# Designing a minibinder for a Rhizobiaceae acylphosphatase

The site on this Rhizobiaceae acylphosphatase mixes greasy side chains, charged groups and exposed backbone. A helical minibinder has to fit that uneven surface while making up for the water it strips from polar atoms. All structures and binding outcomes here are computed, not measured.

Target sequence: MTAKADQMTVGFTFSGRLEPQGFVAFAEHRAARLSLGLTIASCDRDRCRLTLSGPEALIDAFEMAVSLGPYDSIVLDVSRFQTDEDLPAKAAS

Starting binder: GIEEQRRRYQALYAKWSLEDVKEFLAFLEKIHRMILAAQKGIEGASPAAVRLIAELLATAEIFMEVLREEIRRQQ

Each candidate mutates the incumbent, the best binder so far.

## L12E/I53L/L56F/F63I

Binder L12 grazes target I74, while binder I53, L56 and F63 together cover target A61, M64, A65 and L68. Does this candidate deserve priority?

No, predicted binding falls. No reliable pose emerges, and no single mutation can be blamed.

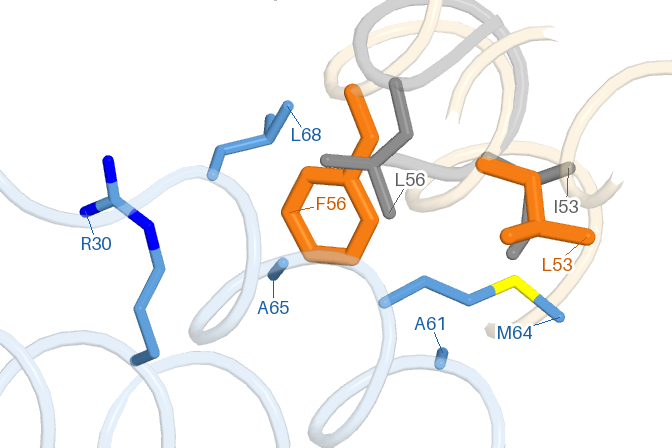
L56F and I53L near target A61, M64, A65 and L68, with old side chains gray, new ones orange and target residues blue. Only one of the repeated predictions is pictured each time, with dashes for its possible hydrogen bonds; the description keeps to bonds found in a majority of the models.

## I31K

Binder I31 rests against target M64 and L68. How would lysine fare here?

It is predicted to do worse than the incumbent. The model cannot place the binder confidently, but burying a charge among greasy side chains is plausibly costly.

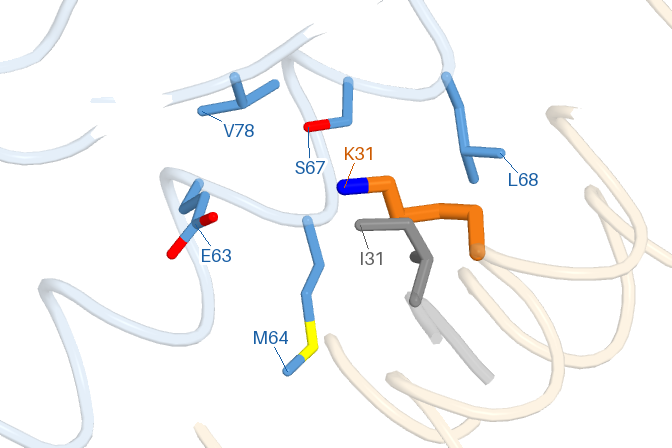
I31K near target M64, S67 and L68.

## L12K/F27I/I35T/F63M

Binder L12 skims target I74, F27 meets target S67 and V78, I35 target M64, and F63 target L68. Is this candidate worth synthesizing?

No, it is predicted to bind worse. Shrinking several hydrophobic side chains may cost packing, though there is no dependable pose to check.

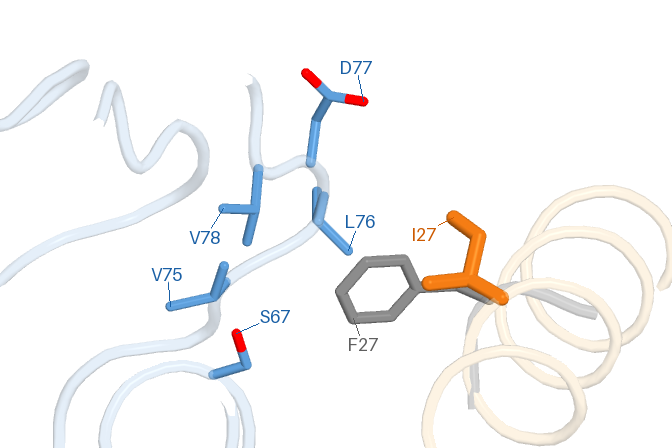
F27I, laid onto the earlier design's pose, near target S67 and V78.

## F24I

Binder F24 lightly touches target V75 and L76. Is it true that isoleucine would impair recognition?

No, predicted recognition holds steady. I24 lies against target I74, and new contacts elsewhere, with target R17, L76 and M64, bring no clear benefit.

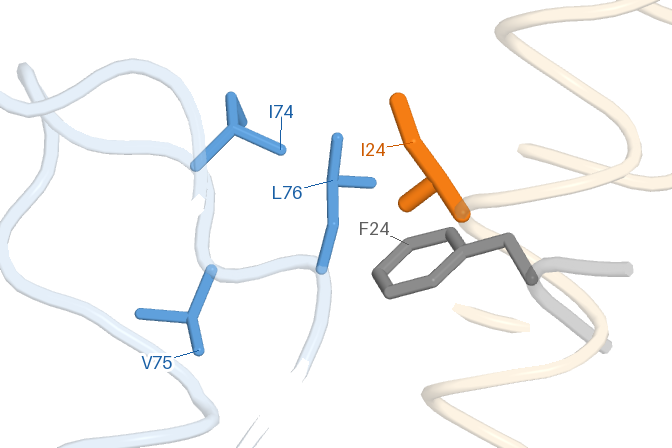
F24I near target I74, V75 and L76.

## L28F/M34V/A49Q/A60M

Binder M34 and A60 contact target M64 and L68 respectively, while binder L28 and A49 graze target L68 and L58. Is this combination neutral?

No, it is predicted to be detrimental. With the pose uncertain, contacts cannot explain why.

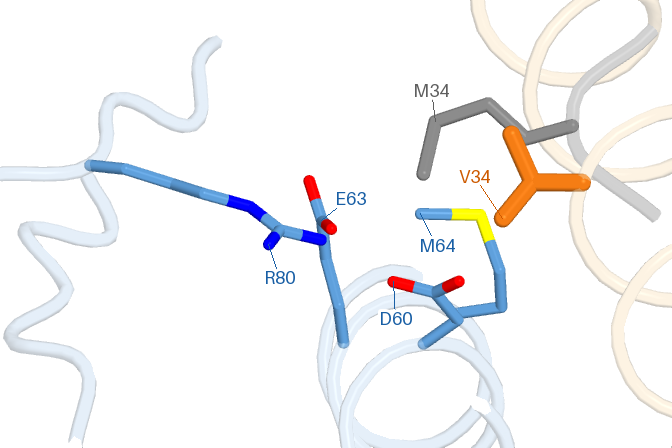
M34V near target E63 and M64.

## F24R

Binder F24 only brushes target V75 and L76. Should arginine here be a priority?

Yes, predicted binding rises sharply, and F24R is carried forward. R24 hydrogen-bonds to the backbone of target S67, L68 and V75 and lies along I74 and L76. Binder D20 also gains a salt bridge to target R17. Arginine probably succeeds by donating hydrogen bonds to backbone carbonyls, which neither phenylalanine's nor isoleucine's side chain can do.

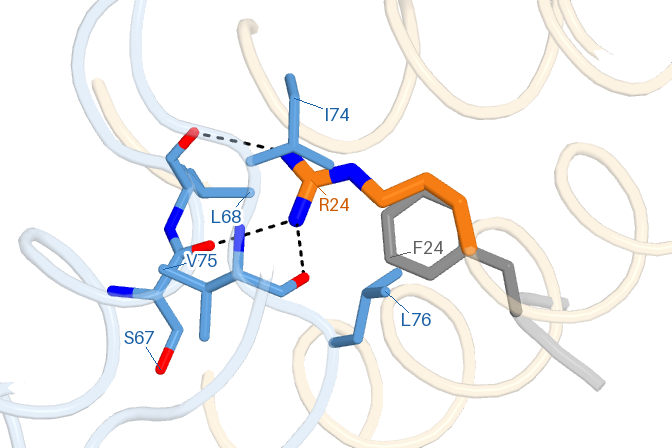
F24R near target S67, L68, I74, V75 and L76.

## E23G/A38S/L52F/L56R

Binder E23 touches target L76, and A38 target M64; binder L52 and L56 span target L34, M64, A65 and L68. How would this candidate compare?

It is expected to fare far worse than the incumbent. G23 and S38 scarcely reach the target, and F52 shifts to target A61. R56 keeps leucine's nonpolar neighbors, so buried charge may add to the cost of lost packing.

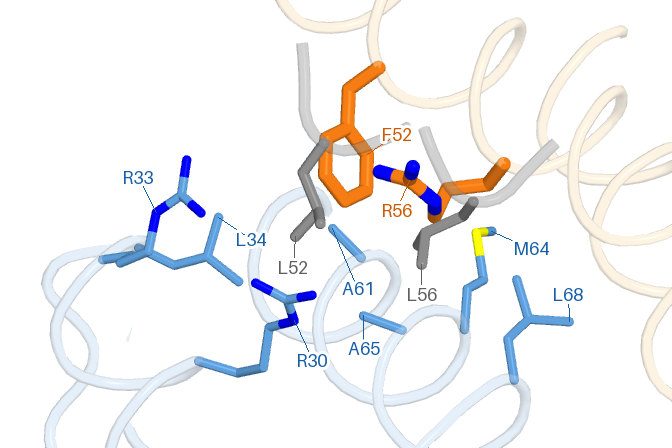
L56R and L52F near target L34, A61, M64, A65 and L68.

## F27M

Binder F27 now covers target S67 and V75 through V78. Is a methionine version worth making?

No, its predicted binding is far weaker. M27 loses target S67 and V75, although binder I31 gains target L68. A broad, rigid ring seems to fill this space better than a flexible chain.

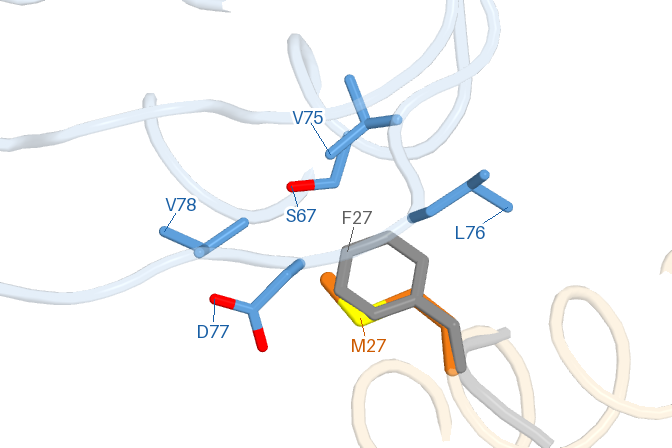
F27M near target S67 and V75 through V78.

## G41K

Binder G41 makes no consistent target contact. Would lysine impair recognition?

No, modelled recognition stays level. K41 forms salt bridges with target E56 and D60, but exposed ion pairs may barely repay the water they displace.

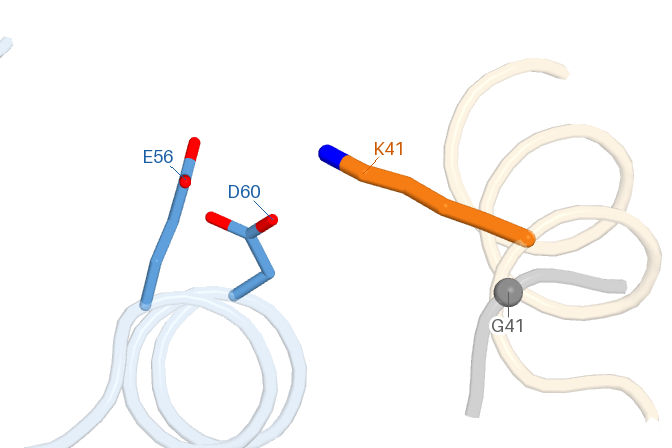
G41K near target E56 and D60.

## A49L

Binder A49 just reaches target L34 and L58. Is leucine a neutral change?

No, it is predicted to help, and it joins the incumbent. L49 settles against target L58, while binder L52 loses target L34 and binder A60 loses target L68. The longer side chain plausibly buries more hydrophobic surface.

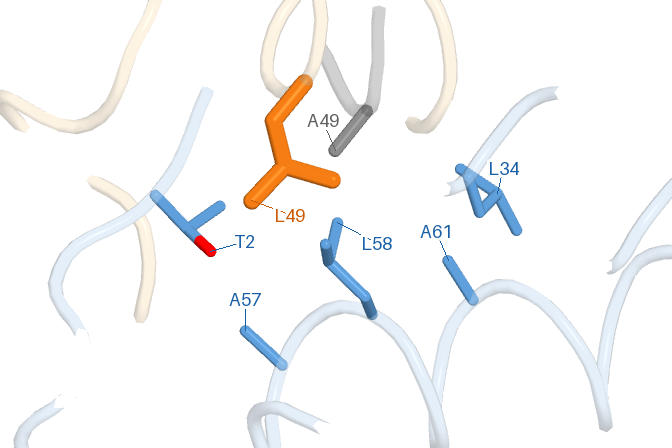
A49L near target L34 and L58.

## F63Q

Binder F63 leans on target L68. Should glutamine here take priority?

Not particularly, as predicted binding is about the same. Q63 hydrogen-bonds to the backbone of target L68, a residue that binder I31 and A60 now touch and T59 leaves. These exchanges may cancel.

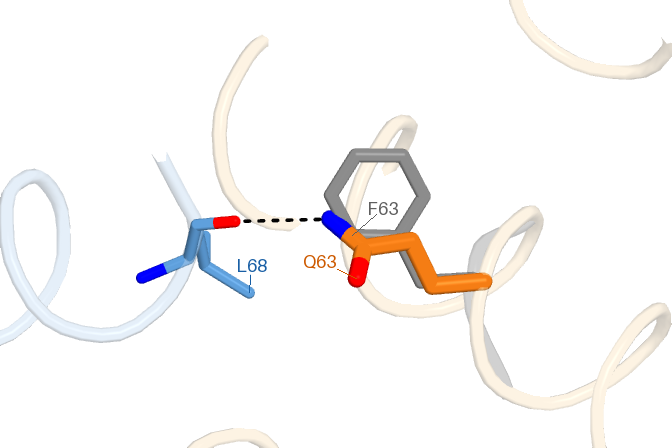
F63Q near target L68.

## D20E/R24L/L56N/T59M

Binder D20 pairs with target R17, R24 bonds to target backbone, L56 covers target M64, A65 and L68, and T59 also meets L68. How would this candidate fare?

It is predicted to fall behind the incumbent. E20 keeps the salt bridge, but L24 loses the hydrogen bonds, N56 puts an amide against nonpolar surface, and M59 only grazes target L68. Any of these could contribute.

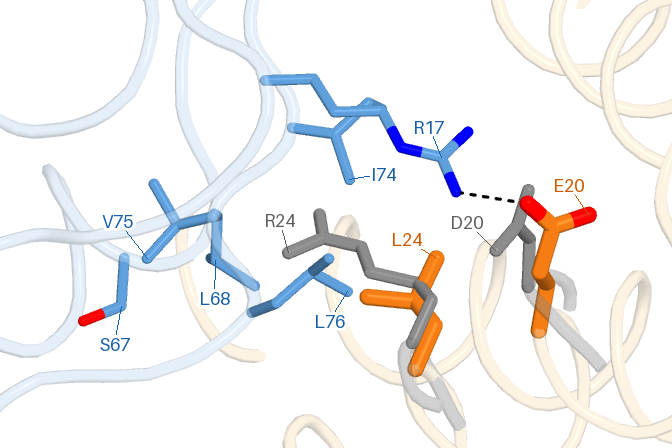
R24L and D20E near target R17, S67, L68 and V75.

## G41K with L49 present

Binder G41 still lacks a steady partner. Is lysine worth making on this incumbent?

Probably not, since computed binding looks unchanged. K41 now merely brushes target D60, suggesting that its salt bridges are easily lost.

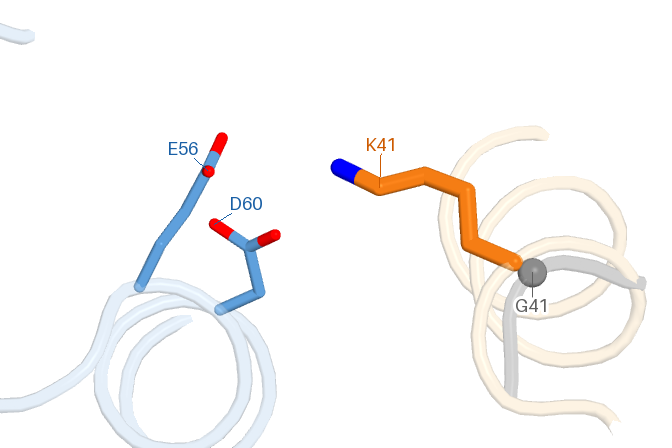
G41K beside target E56 and D60.

## I42Y

Binder I42 has no lasting target contact. Is it true that tyrosine would harm recognition?

No, recognition is expected to hold. Y42 contacts target A57 and D60, hydrogen-bonding to the latter. Binder I31 and L49 lose target M64 and L58 respectively, perhaps offsetting the gain.

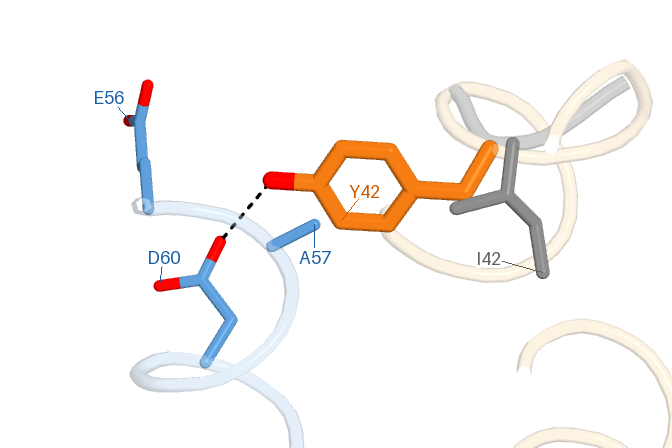
I42Y near target A57 and D60.

## W16A/G41K/I42Y/F63Q

Binder W16 touches target I74 and F63 target L68, while G41 and I42 have no steady partners. Is this combination neutral?

No, it is predicted to be beneficial, and all four mutations are kept. K41 pairs with target E56, Y42 meets target A57 and hydrogen-bonds to D60, and Q63 bonds to target L68's backbone. A16 largely releases target I74, which binder Y13 now touches. Binder R24, I31 and L49 each lose some packing.

Three of these mutations look neutral alone, and W16A is not tested separately. Small gains may add up, or removing tryptophan may let the binder settle differently.

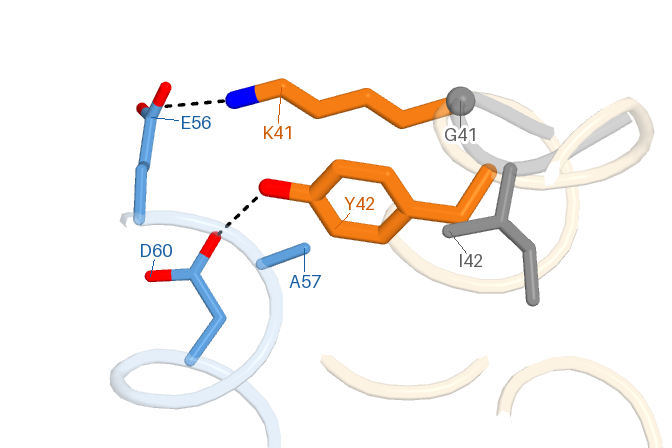
I42Y and G41K near target E56, A57 and D60.

## M34A

Binder M34 lies against target E63 and M64. Does alanine merit priority?

Not especially, as predicted binding barely moves. A34 only skims target M64, so methionine's packing appears dispensable here.

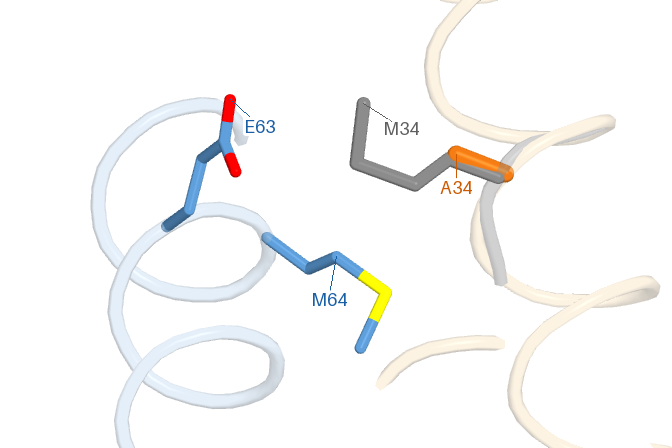
M34A near target E63 and M64.

## E23D/F27L/I31L/L49K

Binder E23, F27 and I31 together cover target S67 and V75 through V78; binder L49 grazes target A57, L58 and A61. How would this candidate compare?

It is expected to do worse than the incumbent. L31 adds target M64 and L68, and K49 contacts target L58, but D23 nearly leaves target L76 and L27 keeps only target V75 and L76. Losing the ring is a plausible cause, given F27M.

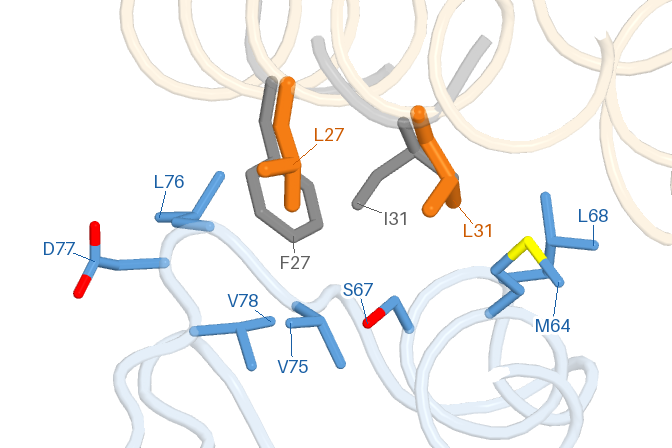
F27L and I31L near target M64, S67, L68 and V75 through V78.

## Q5W/D20Q/F27T/A60L

Binder Q5 and A60 brush target Y71 and L68 respectively, D20 pairs with target R17, and F27 spans target S67 and V75 through V78. Would these mutations impair recognition?

Yes, severely, according to the prediction. W5 and L60 make fuller contact and K41 gains a salt bridge to target D60, but Q20 loses target R17. T27 retains only target L76, adding a backbone hydrogen bond. The missing ring and R17 pairing probably outweigh the gains.

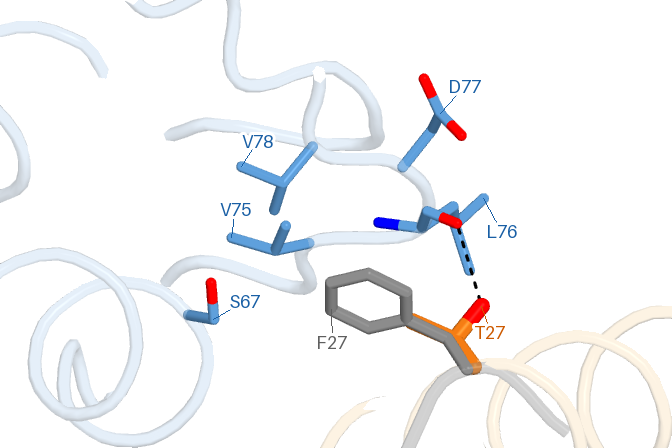
F27T near target S67 and V75 through V78.

## T59V

Binder T59 sits against target L68. Is valine worth making for tighter predicted binding?

Probably not, as modelled binding looks unchanged. The similarly shaped V59 keeps that contact, suggesting that the hydroxyl matters little.

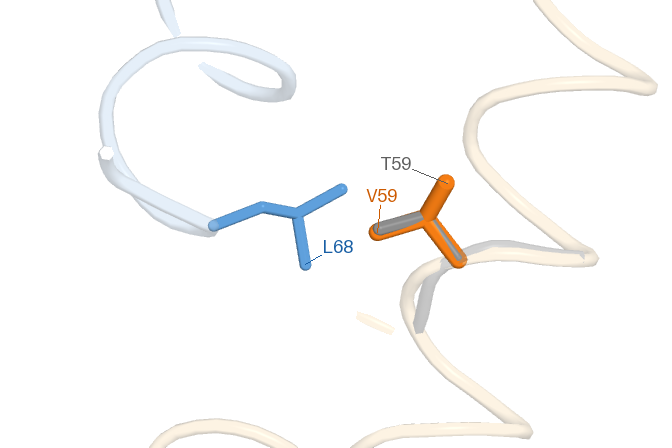
T59V near target L68.

## What this target wants

The best design carries W16A/F24R/G41K/I42Y/A49L/F63Q. Its interface is confidently modelled, and it is predicted to bind far better than the start.

Final binder: GIEEQRRRYQALYAKASLEDVKERLAFLEKIHRMILAAQKKYEGASPALVRLIAELLATAEIQMEVLREEIRRQQ

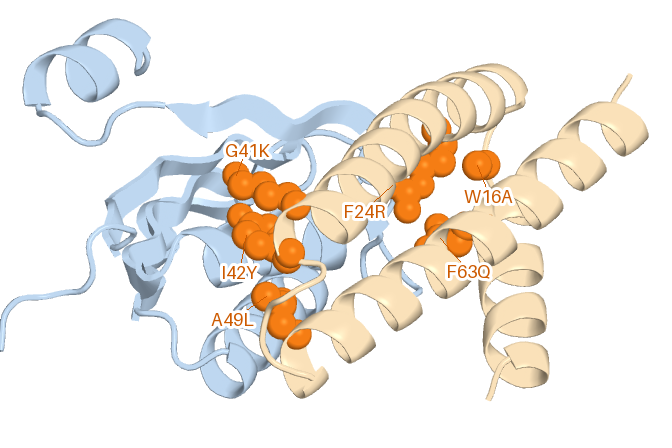
The final complex, with the target pale blue, the binder pale orange and side chains that differ from the start as orange spheres.

The predictions most clearly favor two binder residues: arginine at 24, hydrogen-bonding to the backbone of target S67, L68 and V75, and phenylalanine at 27, covering target S67 and V75 through V78. They also favor nonpolar side chains around target M64 and L68, at binder 31 and, judging only from combined mutations, 35 and 56. Leucine is preferred to alanine at binder 49, although its packing loosens in the final model.

Around this core, the favored design has an acid at 20 for target R17, K41 and Y42 for target E56 and D60, and Q63 for target L68's backbone. The last three show a predicted benefit only when combined, along with W16A. Binder 34 tolerates alanine, and 59 valine.

The predictions argue against replacing the ring at 27 with a nonaromatic side chain, giving up the hydrogen bonds at 24, or pushing charge into the target's M64 and L68 patch.